Editing a minibinder against C. elegans R07B1.7

The target was the uncharacterized protein R07B1.7 from Caenorhabditis elegans.

Target sequence: MFRNLTEQIDNSVCVYCLKSDIPTSTTDIPTSTTPMTTSAPTTTMPRTVCQSCTLDATTVIMVHPSAKPFTSDTIDDTQTCAIRTLVCDARSPGGDVLVSFNRDDSGSTGGPNTFTTILNCNDDMQWTLSGIVITEIECQSA

Starting binder sequence: MIELELENEKDYQKAKEYIGQGQKDLAAIFPSLKEIQLKDPNAAYSPSKRKEDGKTKYYLHILRA

This is the structural model for those sequences.
Amino acid sequence: MFRNLTEQIDNSVCVYCLKSDIPTSTTDIPTSTTPMTTSAPTTTMPRTVCQSCTLDATTVIMVHPSAKPFTSDTIDDTQTCAIRTLVCDARSPGGDVLVSFNRDDSGSTGGPNTFTTILNCNDDMQWTLSGIVITEIECQSA
Amino acid sequence: MIELELENEKDYQKAKEYIGQGQKDLAAIFPSLKEIQLKDPNAAYSPSKRKEDGKTKYYLHILRA
């Protein structure tokens, strides 16, 4: 399914918007660099639950002999829901990598050289992959 | 990377236990791996399982060094 966020080009106004009831001050400043004159600080827009996942919601484990640290593990929480990007790189050029989910219980995938996993934060503050809650993740390379 | 389907949970648990105790001679428990193991002695092995079409399937992944 394609994302349909393009139907509304919501200018920045609501990068993470609560469209429900704009507080009385609907002039909360978007991310425009123009200094506000006197408006209350708007840098604290309410965060939604699915923007609030933390790194510890999925444990990075190293239980297999070929386990290694992920090369990169970052969260982008500036969109509608937080996205976590984990990069698993091979120890040597041409080697295979494998990323395992929930130990061996929710599958493993990978390939030569590198594999990038994207996890999505859900409304229970859990990281998911294709709707499956991921509680443990591991990078392996021979 | 090679992905081999294991026949049953018993084979998956055997692989999991062997690999978890320190990856050794997997051909000892899966003789069909002998040639692969000889050709790539530095390969790593990792079992996995996943549900496909309502059934759990079991795999052994062979990672080239």

All structures and changes in binding described here were predicted by computation, not measured.

Round 1 made the edit K49→R in the binder's second strand, and computed binding went up. Like the lysine, the arginine formed backbone hydrogen bonds with target D104 and G107 and a salt bridge with target D105. Next door, binder R50 gained a contact with target G107. Arginine's broad, charged tip may have suited the acidic loop better, though the contacts at position 49 were of the same kinds as before. The edit was carried forward.

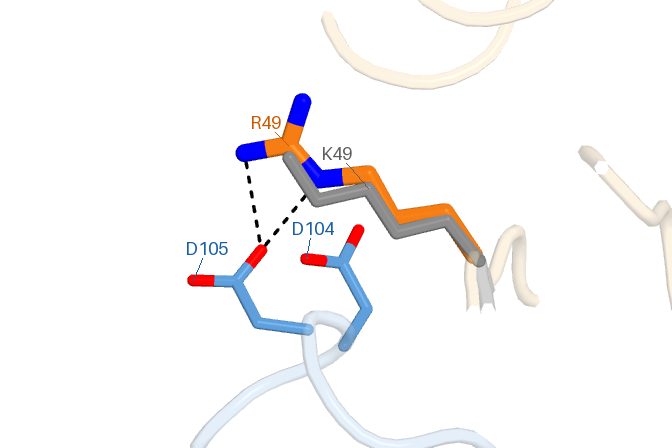
K49→R beside target D104 and D105, with the old side chain in gray, the new one in orange and target residues in blue. Each close-up shows one of several predicted models, with close polar atoms joined by dashes; only those that persist from model to model count as bonds in the text.

In round 2, H61→Y in the third strand left predicted binding about where it was. Both rings rested against target L98 and S108, so the larger tyrosine found no new partner. Elsewhere, the binder's N-terminal end picked up contacts with target I9 and Y16, while binder S48 lost touch with target G107. H61 stayed.

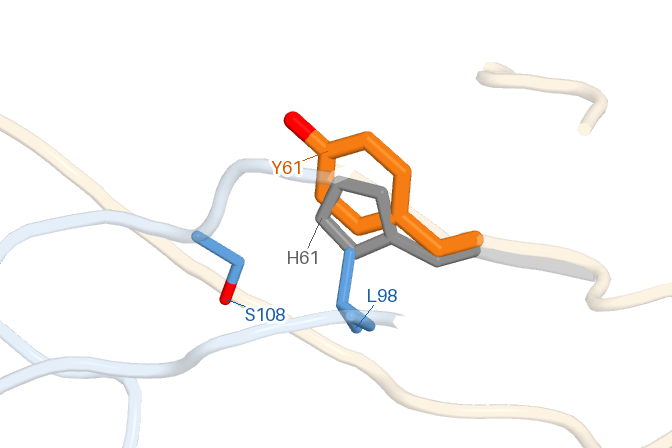
H61→Y near target L98 and S108, with the old binder laid onto the new pose.

Round 3 tried Q13→L in the first helix, and the calculation showed no real preference. Neither the polar glutamine nor the hydrophobic leucine made lasting contact with the target, which probably explains the indifference. The edit was not kept.

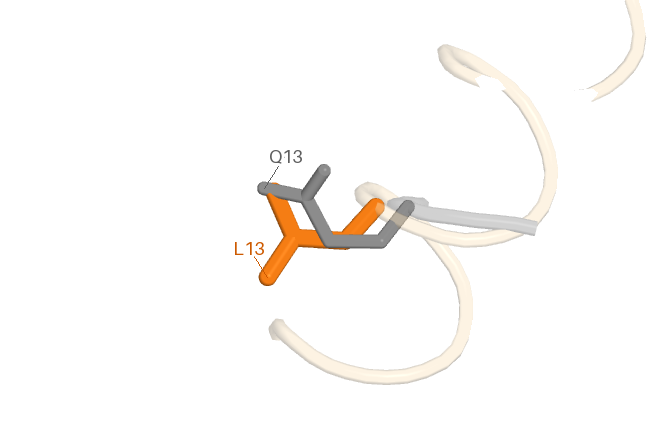
Q13→L, with no target residue close enough to draw.

Round 4 brought S46→Y to the second strand and came out ahead in the prediction. The small serine had offered just a hydrogen bond to target Q140. Tyrosine gave up that bond but nestled among target H64, L98, S100, R103, D104 and Q140, and it hydrogen-bonded to the backbone of D104. Binder K16 also came into contact with D104.

The likely reason for the gain is that serine had left space unfilled. Tyrosine suits such a mixed surface, because its ring can cover nonpolar atoms while its hydroxyl can satisfy a polar partner. Y46 joined R49 in the best design so far.

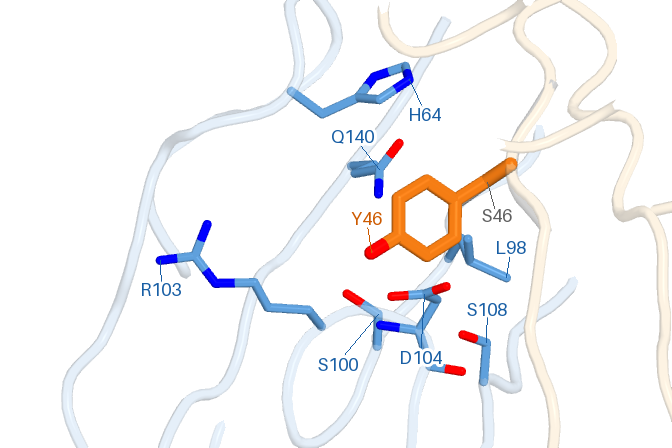
S46→Y among target H64, L98, S100, R103, D104, S108 and Q140, with the old binder laid onto the new pose.

The loop edit in round 5, E7→K, was predicted to impair binding. The glutamate had hydrogen-bonded to the backbone of target M1 through both its own backbone and its side chain, whereas lysine had no stable hold on the target. An acidic side chain can accept hydrogen bonds that lysine's cannot, so the charge reversal may have released this attachment. Binder K51 gained contacts with target I9, but binder Y46 and R50 lost theirs with target R103 and G107, respectively. E7 was retained.

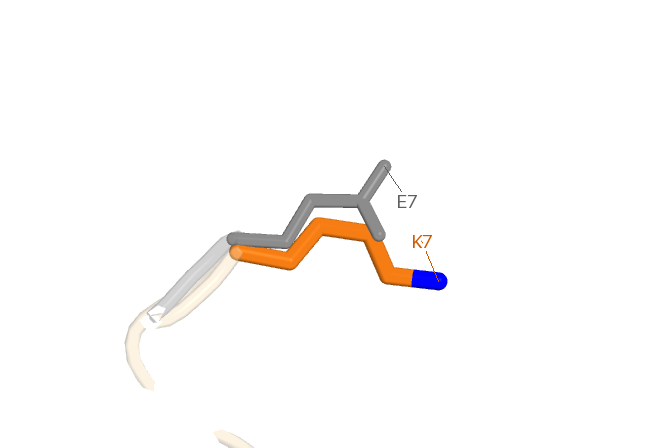
E7→K, with the old binder laid onto the new pose and no target residue near enough to show.

Round 6 made the edit R64→H in the binder's C-terminal loop, and computed binding fell sharply. Arginine had lain against target D96 and formed a salt bridge with it; histidine kept only the hydrogen bonds made by its backbone. Binder K16, Y46 and S48 also lost their respective contacts with target D104, R103 and G107, although a few others appeared elsewhere. The drop could have reflected the local loss, the wider rearrangement or both. The edit was discarded.

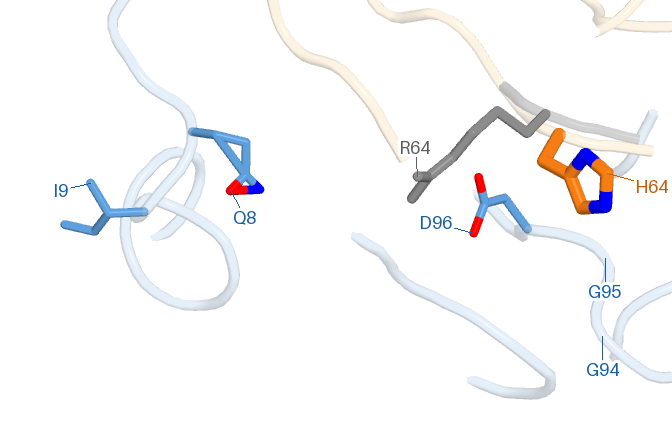
R64→H with target Q8, I9, G94, G95 and D96.

Round 7 tried R64→I at the same position and finished about level with the best design so far in the prediction. Isoleucine also kept the backbone hydrogen bonds to target D96 while giving up the salt bridge, so the missing bridge alone could not explain histidine's result. This time the rest of the interface held, and the binder's first residues gained contacts with target T6 and Q8, which may have offset the loss. R64 remained.

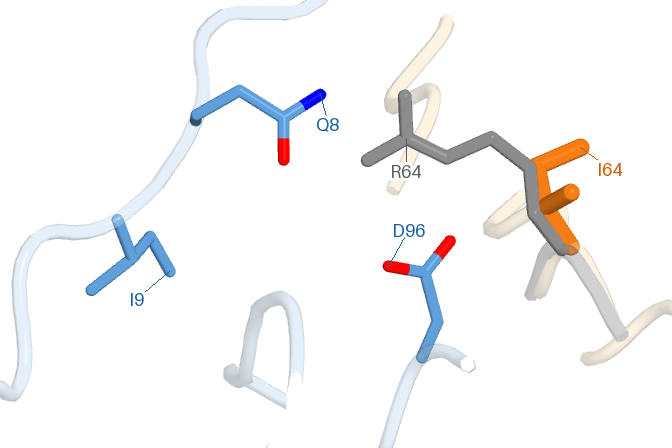
R64→I with target Q8, I9 and D96.

In round 8, the loop edit A43→W made little difference to computed binding. Alanine had only grazed target A142, and tryptophan, for all its size, found no consistent partner. New contacts appeared between the N-terminal stretches of the two chains, while binder Y46 lost target R103. A large ring apparently added little without a surface to settle on, and A43 stayed.

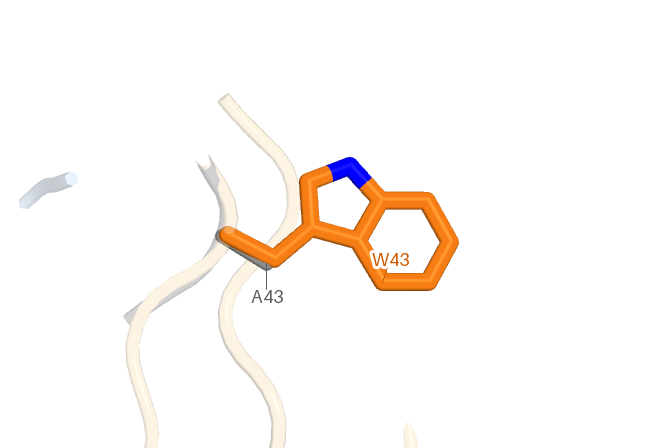
A43→W, with no target residue within drawing range.

Round 9 placed K39→P in the second helix and was strongly disfavored by the calculation. Neither residue held a contact with the target, yet the binder shifted its pose. Binder K16, A44 and Y46 came away from target D104, A142 and S100, respectively, as the binder's N-terminal end made new contacts. Proline lacks the backbone hydrogen that helices use for their internal bonds, so it plausibly distorted the fold supporting the interface. The edit was dropped.

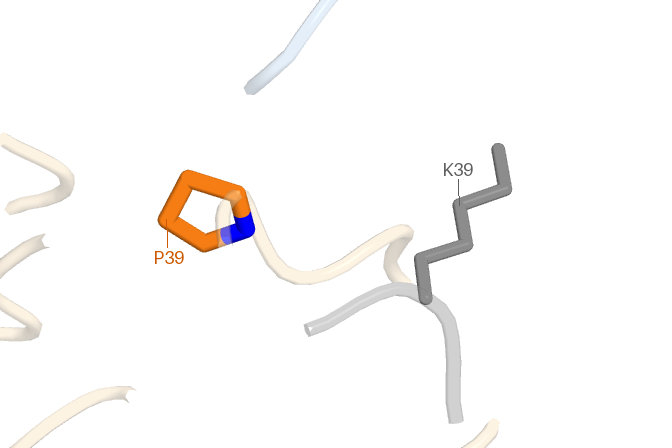
K39→P, with the old binder laid onto the new pose and no target residue close enough to draw.

With E5→Y in the first strand, round 10 came out behind in the prediction. Tyrosine preserved the glutamate's backbone hydrogen bond with target R3, added contacts with target L5 and Q8, and hydrogen-bonded to Q8. Further contacts formed around the target's N-terminus, while binder Y46 lost target R103 and binder S48 lost target G107. These changes do not clearly explain the decline, and they show that extra contacts need not mean better predicted binding. E5 was kept.

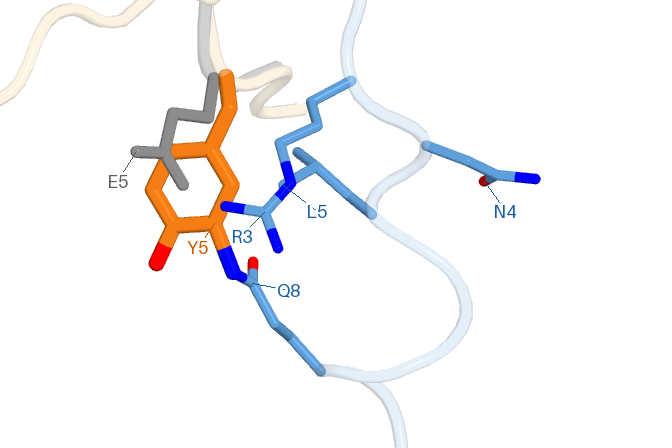
E5→Y alongside target R3, N4, L5 and Q8.

Round 11 tested S32→T in the second helix, and predicted binding was essentially unchanged. Serine had merely brushed target F2, while threonine, with its extra methyl group, rested against it. The binder's first residues also gained contacts with target L5, T6 and Q8. None of this amounted to a computed advantage, so S32 stayed.

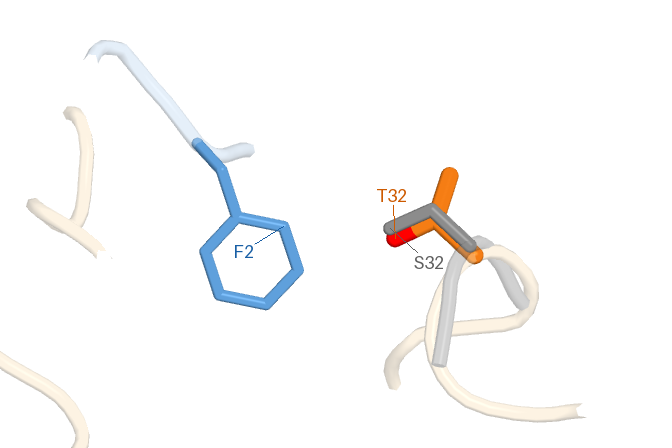
S32→T next to target F2.

The calculation neither favored nor disfavored round 12's edit, Y12→F in the first helix. Removing the hydroxyl cost a hydrogen bond to target D104, but the ring still touched that residue, suggesting that the bond was dispensable. Binder Y46 and S48 lost the same contacts as in round 10, here with no evident penalty. The design kept Y12.

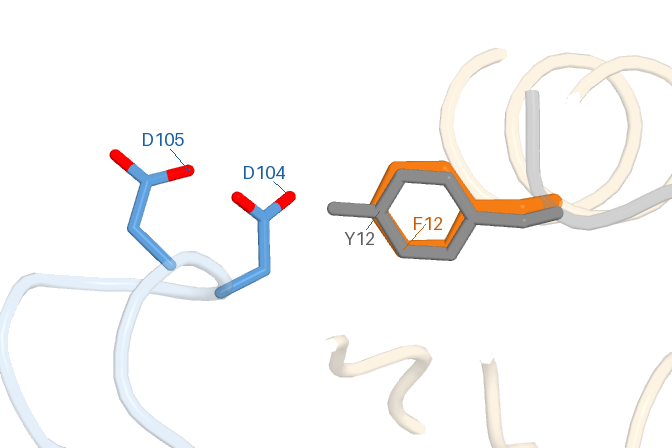
Y12→F near target D104 and D105.

Round 13 introduced L6→F in the loop after the first strand, and computed binding held roughly steady. Both side chains leaned on target F2, so either hydrophobic group seemed adequate there. Gains between the binder's N-terminal end and target Q8, S12 and C14 came alongside losses at binder Y46 and S48. The edit was set aside.

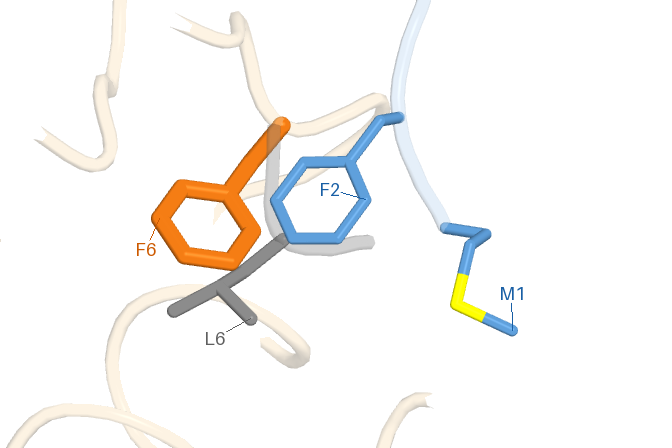
L6→F beside target M1 and F2.

In round 14, L4→I in the first strand produced a near tie in the prediction. Isoleucine maintained leucine's contact with target F2 and also reached target L5. Nearby, backbone hydrogen bonds formed with target T6 and Q8, while binder R50 lost target G107. The two equally sized hydrophobic residues appeared interchangeable, and L4 remained.

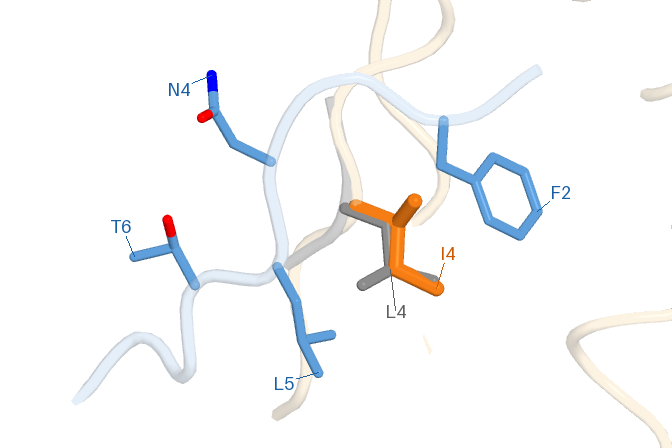
L4→I with target F2, N4, L5 and T6.

Round 15 returned to the second helix with S32→L, and computed binding went down. Leucine made no sustained contact with the target, losing even serine's light touch on F2, although the binder's first residues gained contacts with target T6. Since threonine had been tolerated, this spot may prefer a small or polar side chain, but the contacts alone do not settle the cause. The edit was not carried forward.

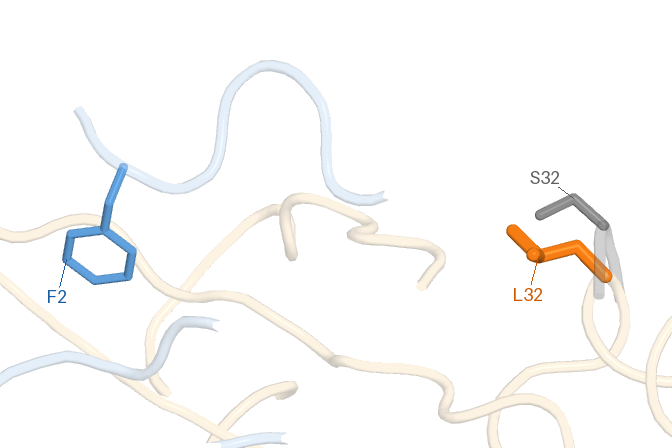
S32→L near target F2.

Round 16 made the edit R49→H in the second strand, which was predicted to impair binding. Histidine still hydrogen-bonded to target D104 and D105, but the salt bridge to D105 and the backbone pairing with G107 were gone. The pose shifted, and binder Y12 and K16 both let go of target D104. Shorter than lysine or arginine and usually uncharged, histidine was probably a poorer anchor for this acidic loop. R49 stayed.

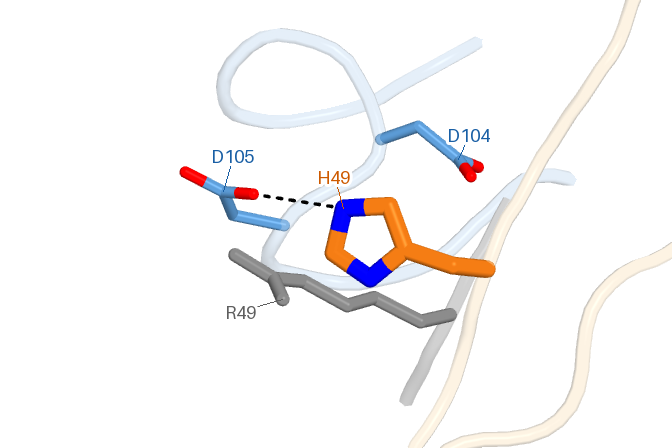
R49→H beside target D104 and D105.

In round 17, M1→P at the binder's N-terminus was predicted to improve binding. Methionine had touched target D96, L98 and G110 and made a backbone hydrogen bond to D96. Proline lost that bond but kept those contacts and added target G111. Its compact, rigid ring may have fitted closely against the glycines, which have no side chains to get in the way. Unlike the proline at position 39, it also had no helix to disturb. The edit was kept.

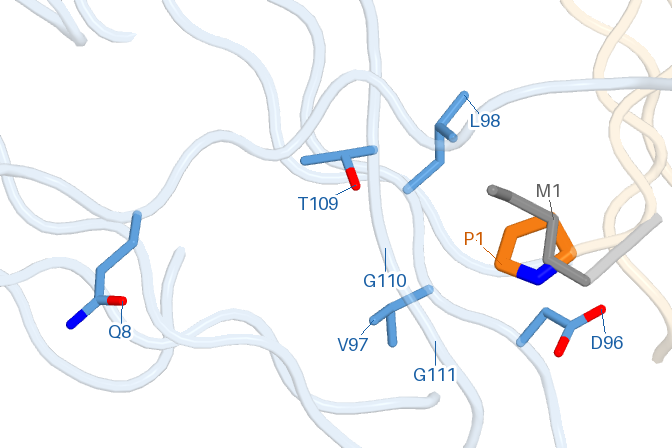
M1→P with target Q8, D96, V97, L98, T109, G110 and G111.

The best design overall combined M1→P, S46→Y and K49→R, and it came out far ahead of the starting binder in the calculation, with a confidently predicted interface.

Final binder sequence: PIELELENEKDYQKAKEYIGQGQKDLAAIFPSLKEIQLKDPNAAYYPSRRKEDGKTKYYLHILRA

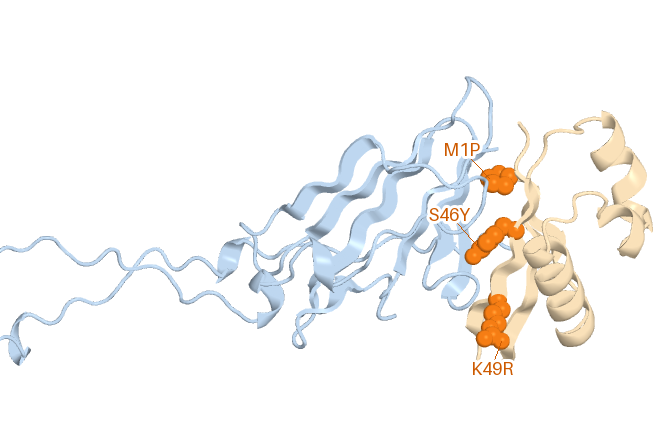
The whole final complex, with the target in pale blue, the binder in pale orange and the side chains changed from the start as orange spheres.

For this target, the predictions favored a binder that gripped the acidic loop at D104 and D105 and covered the neighboring strand surface around L98. The binder's second strand was central to both. Position 49 did best with a long, positive side chain, arginine ahead of lysine, with its backbone paired to target D104 and G107. Position 46 preferred tyrosine to serine, its ring spanning target residues from H64 and L98 to D104 and Q140. At position 1, proline was favored against target D96, L98, G110 and G111.

Around that core, binder Y12 and K16 supported the hold on target D104, binder H61 and L63 covered target L98, and binder R64 met target D96. The calculation tolerated phenylalanine at 12, tyrosine at 61 and isoleucine at 64, as well as hydrophobic swaps at 4 and 6 facing target F2. It disfavored histidine at 49, lysine at 7, tyrosine at 5 and leucine at 32, and above all histidine at 64 and a proline within the helix at 39. Adding contacts along the target's N-terminal stretch, or bulk where no target surface was in reach, brought no predicted gain.